# Refining a minibinder against a bacterial macro domain protein

The target, from a bacterial macro domain-containing protein: MLRFTIGNLLDSSAQALVNTVNTVGVMGKGIALQFKLAFPHNFEVYRQACLNGNLQTGQVLVVKDSNLLLGERLIINLPTKRHWKLPSAYEYIESGLIALAEYLQANPVQSLAMPALGCGNGGLDWKLVRPMIGHYLGELDTDIWVYEPKIN

The starting minibinder, 64 residues long: KVIPVSEEENKELSKEFKKEKEKLLKFLENESSDVSFFARRKTKDGKTVYVKFTKDGIKIYKKV

A model of the two together, with the target as the first chain:
């Protein structure tokens, strides 16, 4: 079931957490910086993957990590940008959503929390991204909580 | 909707991704089996498959 909510993604109790990333290996702003601080092992795996050229838009990097406050989580790193200085594109969101949907069908989890892909520092319009999320994720068995972009 | 291919089919199709596996294996050697890449790929025959890479190998899925 797909649900839209407001708040901080990292306050979720969901089994899996989606982190929006670039393919260069920097988690410098927004939710990505919060993921780096909360899950430093995930960040190091992600950074090495990027430096080795192993992570591209249209695929996901999945890492199990833990934090004393949050416990163990499955971190799904989903590229929405190719460089942190460049904008996102709807093509990256669509291919990322396809990969995420197929991953969840092949590797079931009970619950997932995700951000508004590409709508923060990526510059994409939430009014266009929201129906894309509904289209690709709306019929999955997974309990999915989508955190809407902050107004500010 | 997304199911693993047969073990025999997985073995044959994995040969098509051997170079990508070798590149990722060096990276994945120092990781737990809990680290994976998941991506859409095309076979040599032009079919769409989904490939999961872990330190333990390649698992291939198809959409039905």
């Amino acid at each position: 079931m797909l649900r839209f909510t407001i708040g901080n993604l990292l306050d979720s109790s969901a089994q899996a957490l989606v982190n929006t990333v670039n393919t260069v290996g920097v988690m410098g702003k927004g939710i990505a910086l919060q993921f780096k601080l909360a899950f430093p092992h995930n960040f190091e795996v992600y950074r090495q993957a990027c430096l080795n050229g192993n992570l591209q838009t249209g695929q996901v990097l999945v890492v199990k990590d833990s934090n004393l406050l949050l416990g163990e989580r499955l971190i799904i790193n989903l590229p929405t940008k190719r460089h942190w200085k460049l904008p996102s594109a709807y093509e990256y969101i669509e291919s990322g959503l396809i990969a995420l949907a197929e991953y969840l069908q092949a590797n079931p989890v009970q619950s997932l929390a995700m951000p508004a892909l590409g709508c923060g520092n990526g510059g994409l319009d939430w009014k266009l991204v929201r129906p894309m999320i509904g289209h690709y994720l709306g019929e999955l068995d997974t309990d999915i909580w989508v955190y809407e972009p902050k107004i500010n | 909707k997304v199911i693993p291919v047969s073990e025999e089919e997985n073995k044959e199709l994995s040969k098509e991704f051997k170079k990508e596996k070798e590149k990722l294996l060096k990276f994945l050697e120092n990781e737990s089996s809990d680290v994976s890449f998941f991506a859409r790929r095309k076979t040599k025959d032009g079919k769409t498959v989904y490939v999961k890479f872990t330190k333990d190998g390649i698992k291939i899925y198809k959409k039905v």

The site centres on a target strand running from Q59 to K64, which pairs with the binder's second strand through backbone hydrogen bonds. On one side, the target offers a helix bearing V45, Q48 and A49, followed by a loop containing G53 and N54. On the other lies a target helix bearing E102, Y103 and A106.

All structures and binding effects here are computed estimates that would need testing by experiment. Each variant is built from, and compared with, the best design so far, called the working design. Mutations always refer to the binder.

## 1. K23S+F37D

Modelled with the target, the K23S+F37D variant appears to be a much weaker binder. In the starting design, binder K23 hydrogen-bonds to the backbone of target G53, while binder F37 nestles against target A49, N54 and L61. The variant cannot be placed reliably, so its contacts are unknown. Burying a charged aspartate in place of an aromatic ring is a plausible cause, though the serine may contribute.

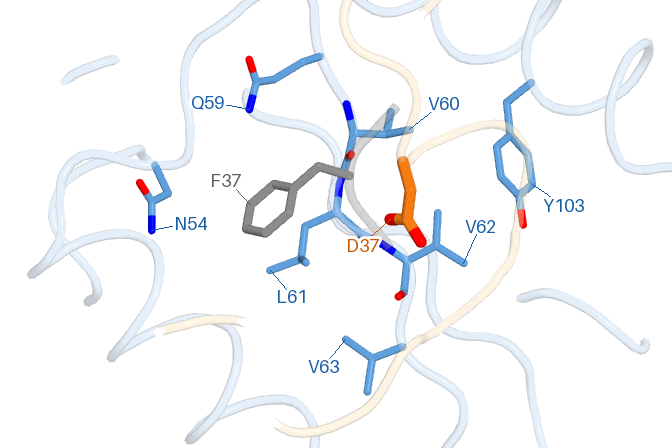
F37D, laid onto the earlier design's pose, with the old side chain gray, the new one orange, and target residues including N54, Q59 and L61 blue. Here and below, any dashes link polar atoms that lie close in one sampled model; the text counts only contacts that most of the models share.

## 2. F38R+K52Q+Y61R

Predicted affinity with F38R+K52Q+Y61R is severely compromised. Binder F38 originally lies against target E102, Y103 and A106. R38 keeps the backbone bond to target V60 but leaves A106, and binder Q52 drops the hydrogen bond to target N107. Both new arginines form salt bridges with target E102, which suggests that charge pairing cannot repay what is lost.

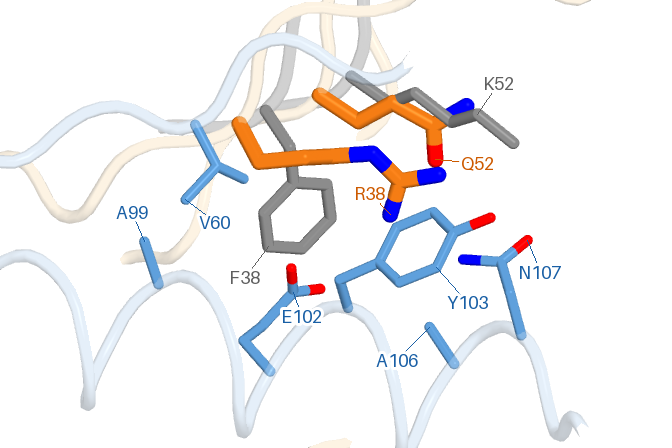
F38R and K52Q beside target V60, E102, Y103, A106 and N107.

## 3. K23R+E31Q

With K23R+E31Q, computed affinity for the target improves. Binder R23 retains the hydrogen bond to the backbone of target G53 and adds one to N54, as arginine's branched head readily allows. Binder position 31 only grazes target V45 before and after. The added bond may explain the gain, but neither mutation is tested alone. Both enter the working design.

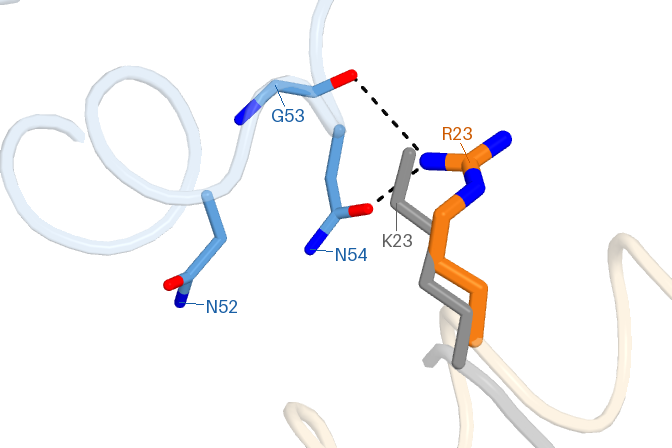
K23R beside target N52, G53 and N54.

## 4. R23K+D34E

In silico, R23K+D34E should raise affinity. The restored lysine moves from target G53 and N54 to N52, resting against it and bonding to its backbone. Binder E34 keeps the salt bridge that aspartate made with target K64. Elsewhere, binder K52 settles against target N107, and binder R41 loses its bond to target Q59. These exchanges do not clearly explain the gain. Both mutations are carried forward.

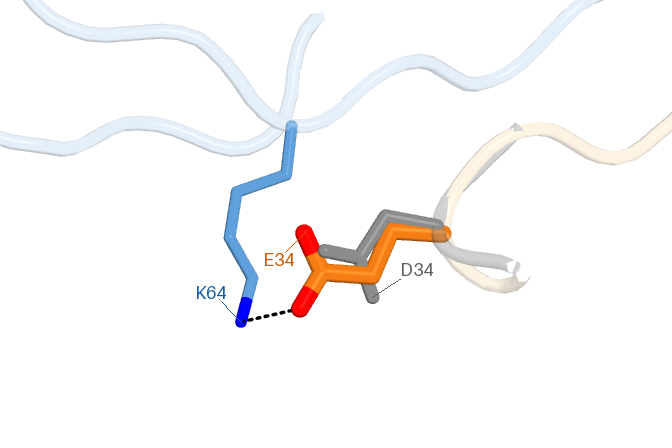
D34E beside target K64.

## 5. K1R+K21L+F37D

According to the structural model, K1R+K21L+F37D greatly decreases binding. Binder K1 and K21 hardly reach the target, whereas F37 sits among target A49, N54, L55 and L61. Again no dependable complex emerges. F37D is the only mutation shared with variant 1, strengthening the suspicion that this largely nonpolar patch disfavors a charge.

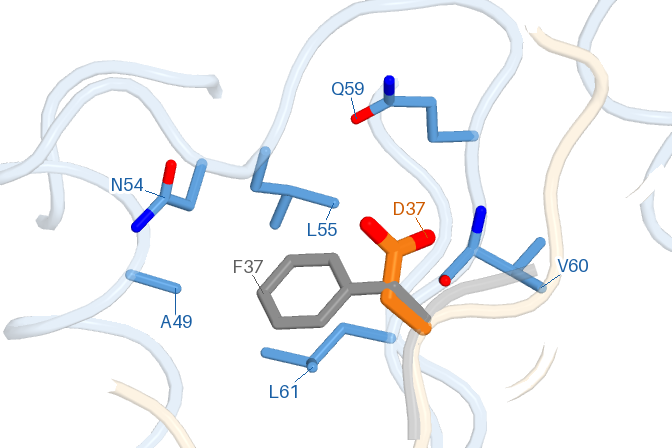
F37D among target A49, N54, L55 and L61.

## 6. E34A+F37S+K63R

Carrying E34A+F37S+K63R, the binder is predicted to be much weaker than the working design. Binder S37 hydrogen-bonds to target Q59 but gives up the ring's packing. Binder A34 still touches target K64 without the salt bridge, while binder R63 preserves the one to target E102. The vacated patch and the missing charge could both contribute.

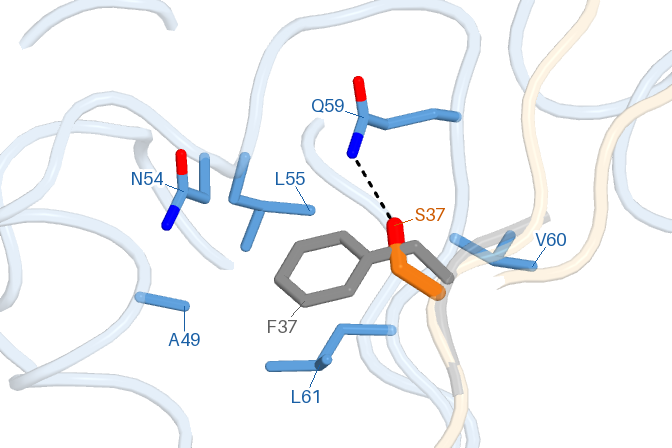
F37S with target A49, N54, Q59 and L61.

## 7. F27W+K52G+Y61I

The modelled F27W+K52G+Y61I variant seems a far weaker binder. In the working design, binder F27 leans on target Q48 and A49, binder K52 bonds to target N107, and binder Y61 covers target A106. The variant has no trustworthy placement. Tryptophan may be too bulky, and glycine may loosen the binder's third strand, but the effects cannot be separated.

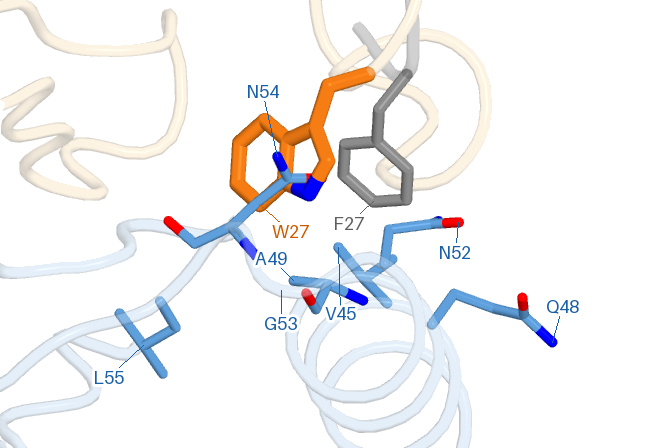
F27W, laid onto the earlier design's pose, near target V45, Q48, A49 and N52.

## 8. V2D+F27N+A39H

Expected affinity with V2D+F27N+A39H falls sharply. Binder D2 keeps valine's contacts with target E102 and Q105 but brings like charges together. Binder N27 largely withdraws from the target helix that phenylalanine covered, and binder E34 loses its salt bridge to target K64. A new hydrogen bond from binder H39 to target Q59 apparently cannot compensate.

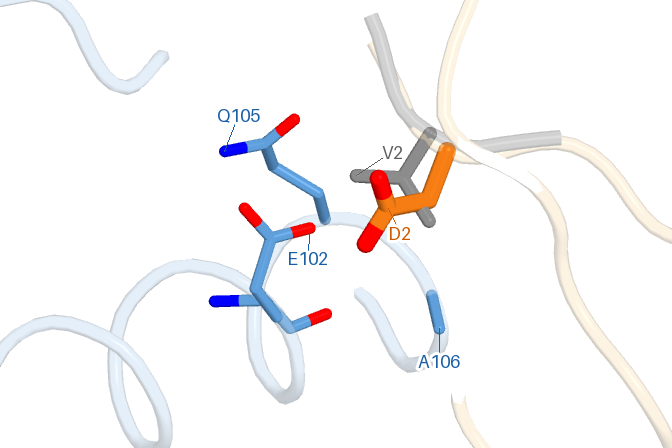
V2D beside target E102, Q105 and A106.

## 9. L24T+E34W+F38R

For L24T+E34W+F38R, computed affinity worsens greatly. The mutations remove the leucine against target N54, the acid paired with target K64, and the ring against target Y103 and A106. The resulting complex is too uncertain to interpret. F38R also appears in variant 2, making it a suspect without isolating it.

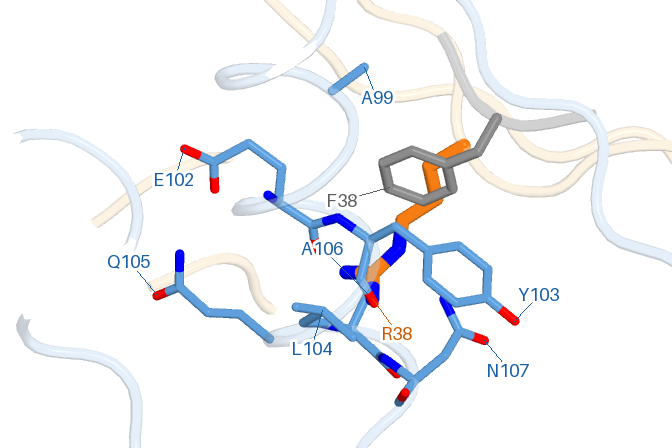
F38R, laid onto the earlier design's pose, near target E102, Y103 and A106.

## 10. K1T+V2K+K63N

In silico, K1T+V2K+K63N should lower affinity substantially. Binder N63 loses the salt bridge to target E102, binder K2 forms one instead, and position 1 stays peripheral. The bridges may not be interchangeable, or valine may better support the binder's first strand; the contacts alone do not explain so large a drop.

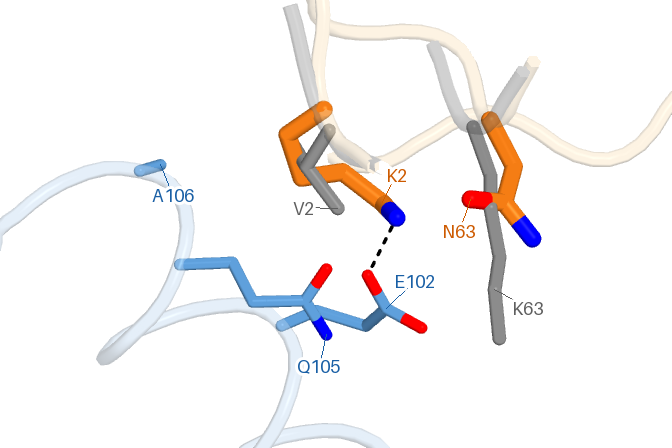
V2K and K63N around target E102, Q105 and A106.

## 11. N10Q+K23R+L24Y

The structural model indicates that N10Q+K23R+L24Y increases binding. Like leucine, binder Y24 rests on target N54, but it also hydrogen-bonds to that residue's backbone and to target Q59. Binder R23 shifts from target N52 to the G53 backbone, while binder position 10 stays outside the interface. Nearby, binder F27 gains contact with target N52 and N54, and binder Q31 with target V45.

Tyrosine, combining a packing surface with a hydroxyl, plausibly suits this polar edge, although its contribution is not isolated. All three mutations join the working design.

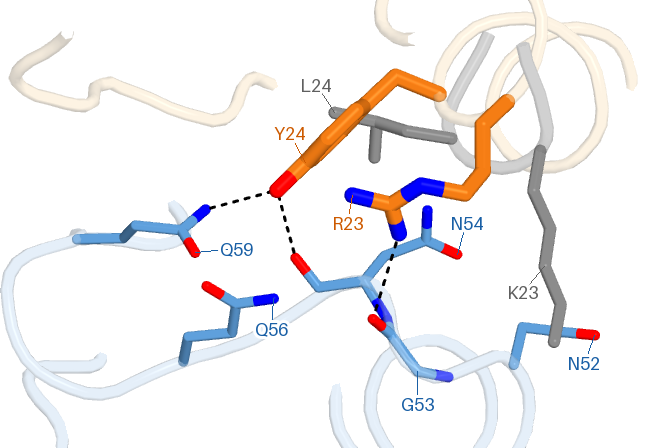
K23R and L24Y with target N52, G53, N54 and Q59.

## 12. A39E+R40V+Y50F

With A39E+R40V+Y50F, the binder is expected to be weaker than the working design. Binder E39 adds a hydrogen bond to target Q59, position 40 remains marginal, and F50 meets target E102 as tyrosine did. The contacts offer no clear reason for the decline.

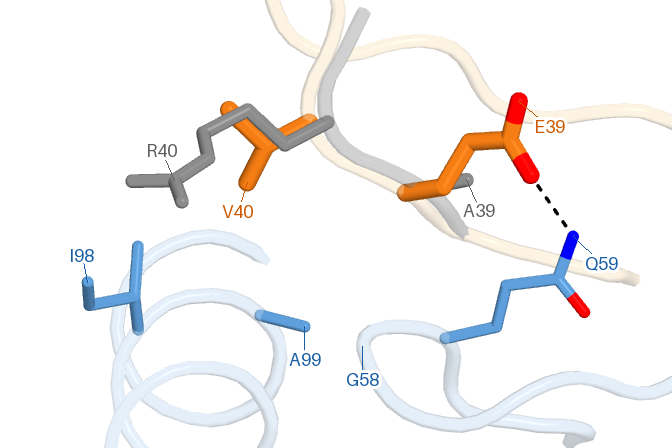
A39E and R40V near target G58, Q59, I98 and A99.

## 13. S36T+F38V+R41K

Modelled in the complex, the S36T+F38V+R41K variant looks much weaker. Strand pairing survives, binder T36 gains contact with target Y103, and binder position 41 stays at the fringe. However, binder V38 no longer reaches target E102 or A106, and binder K63 loses its salt bridge to E102. Hydrophobicity without phenylalanine's reach may be insufficient here.

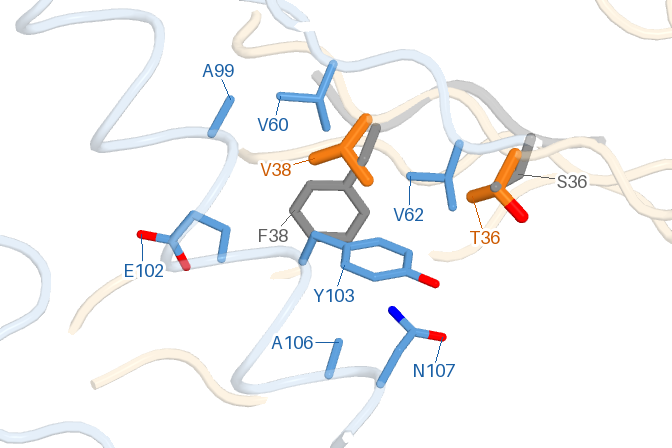
F38V and S36T with target V60, V62, E102, Y103 and A106.

## 14. Y24I+K26N+Q31E

Predicted affinity with Y24I+K26N+Q31E is greatly reduced. Binder I24 loses tyrosine's hydrogen bonds and only brushes target N54, while binder E31 draws away from target V45. Binder position 26 makes no lasting contact in either form. The result fits a useful role for Y24, though the other mutations may share responsibility.

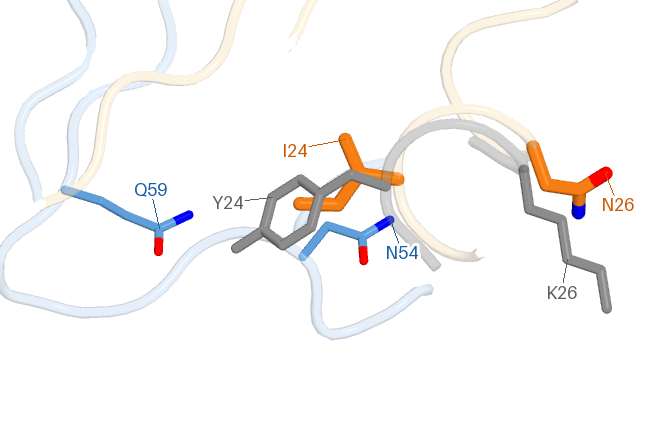
Y24I and K26N with target N54 and Q59.

## 15. E34L+K63R

With E34L+K63R, computed affinity worsens. Binder L34 lies against target K64 but cannot pair with its charge. Binder R63 keeps the salt bridge to target E102 while losing lysine's close packing. Either loss could matter, and variant 6 cannot separate them because it also alters both positions.

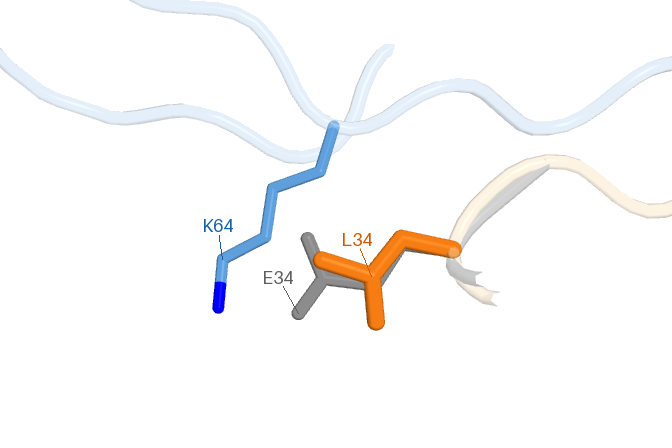
E34L beside target K64.

## 16. E34D+F37Y

In silico, E34D+F37Y should lower affinity markedly. Binder Y37 retains target A49, N54 and L61 but loses L55, and binder F27 and Q31 also shed contacts. Binder D34 trades the salt bridge with target K64 for a backbone hydrogen bond. One reading is that the added hydroxyl fits poorly and disturbs neighbouring packing.

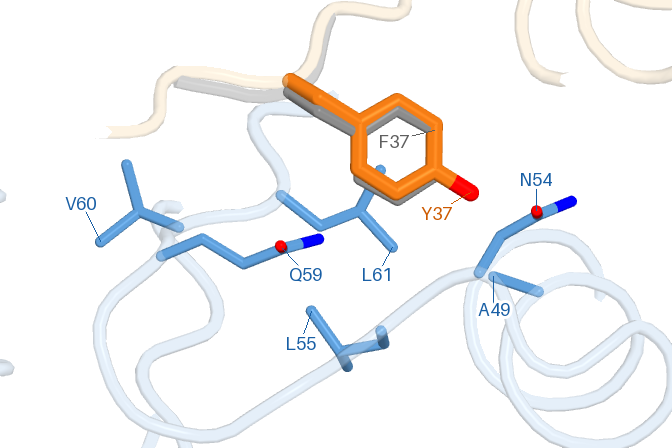
F37Y among target A49, N54, L55 and L61.

## 17. V2I+E34D

According to the model, V2I+E34D leaves binding about the same, and the working design stands. Binder I2 extends valine's contacts to target A106, and binder D34 here keeps the salt bridge with target K64. Since aspartate seems tolerated, F37Y becomes the likelier cause of the drop in variant 16.

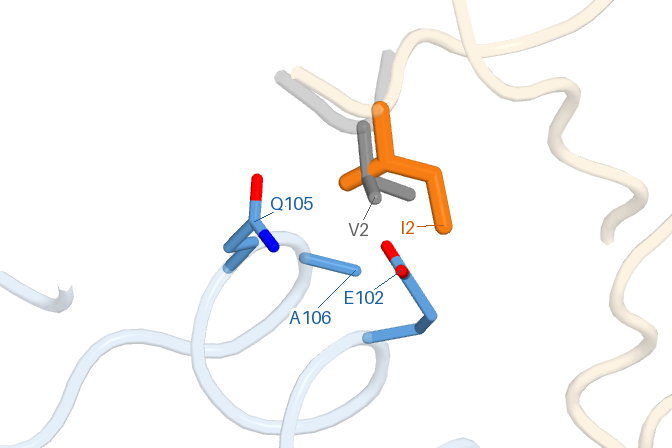
V2I beside target E102, Q105 and A106.

## What this target wants from a binder

The best design overall is variant 11: KVIPVSEEEQKELSKEFKKEKERYLKFLENQSSEVSFFARRKTKDGKTVYVKFTKDGIKIYKKV

It differs from the start by N10Q+K23R+L24Y+E31Q+D34E and is predicted to bind far better, with a confidently modelled interface.

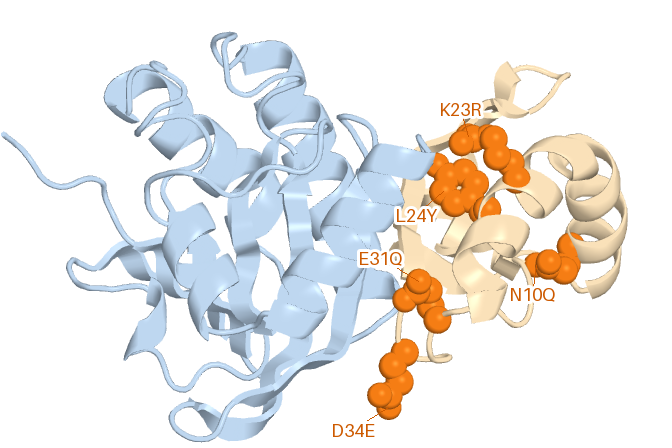
The final complex, with the target pale blue, the binder pale orange, and side chains that differ from the start as orange spheres.

The predictions favor a binder strand whose positions 36 and 38 pair with the backbone of target V62 and V60, with a phenylalanine projecting to each side. Binder F37 fills the patch at target A49, L55 and L61, and binder F38 spans target E102, Y103 and A106.

On the binder's helix, they favor phenylalanine at 27, tyrosine at 24 to bond with target N54 and Q59, and arginine or lysine at 23 to reach the target backbone. At the edges, they favor an acid at binder 34 facing target K64, lysine at binder 63 facing target E102, and valine or isoleucine at binder 2. Binder Q31, K52 and Y61 complete the interface at target V45, N107 and A106, respectively.

The changes to avoid, all inferred from combined mutations, are replacing the three interface phenylalanines, even with other aromatics, charging binder position 2, and removing either salt bridge. In these models, an extra polar contact does not make up for lost aromatic packing.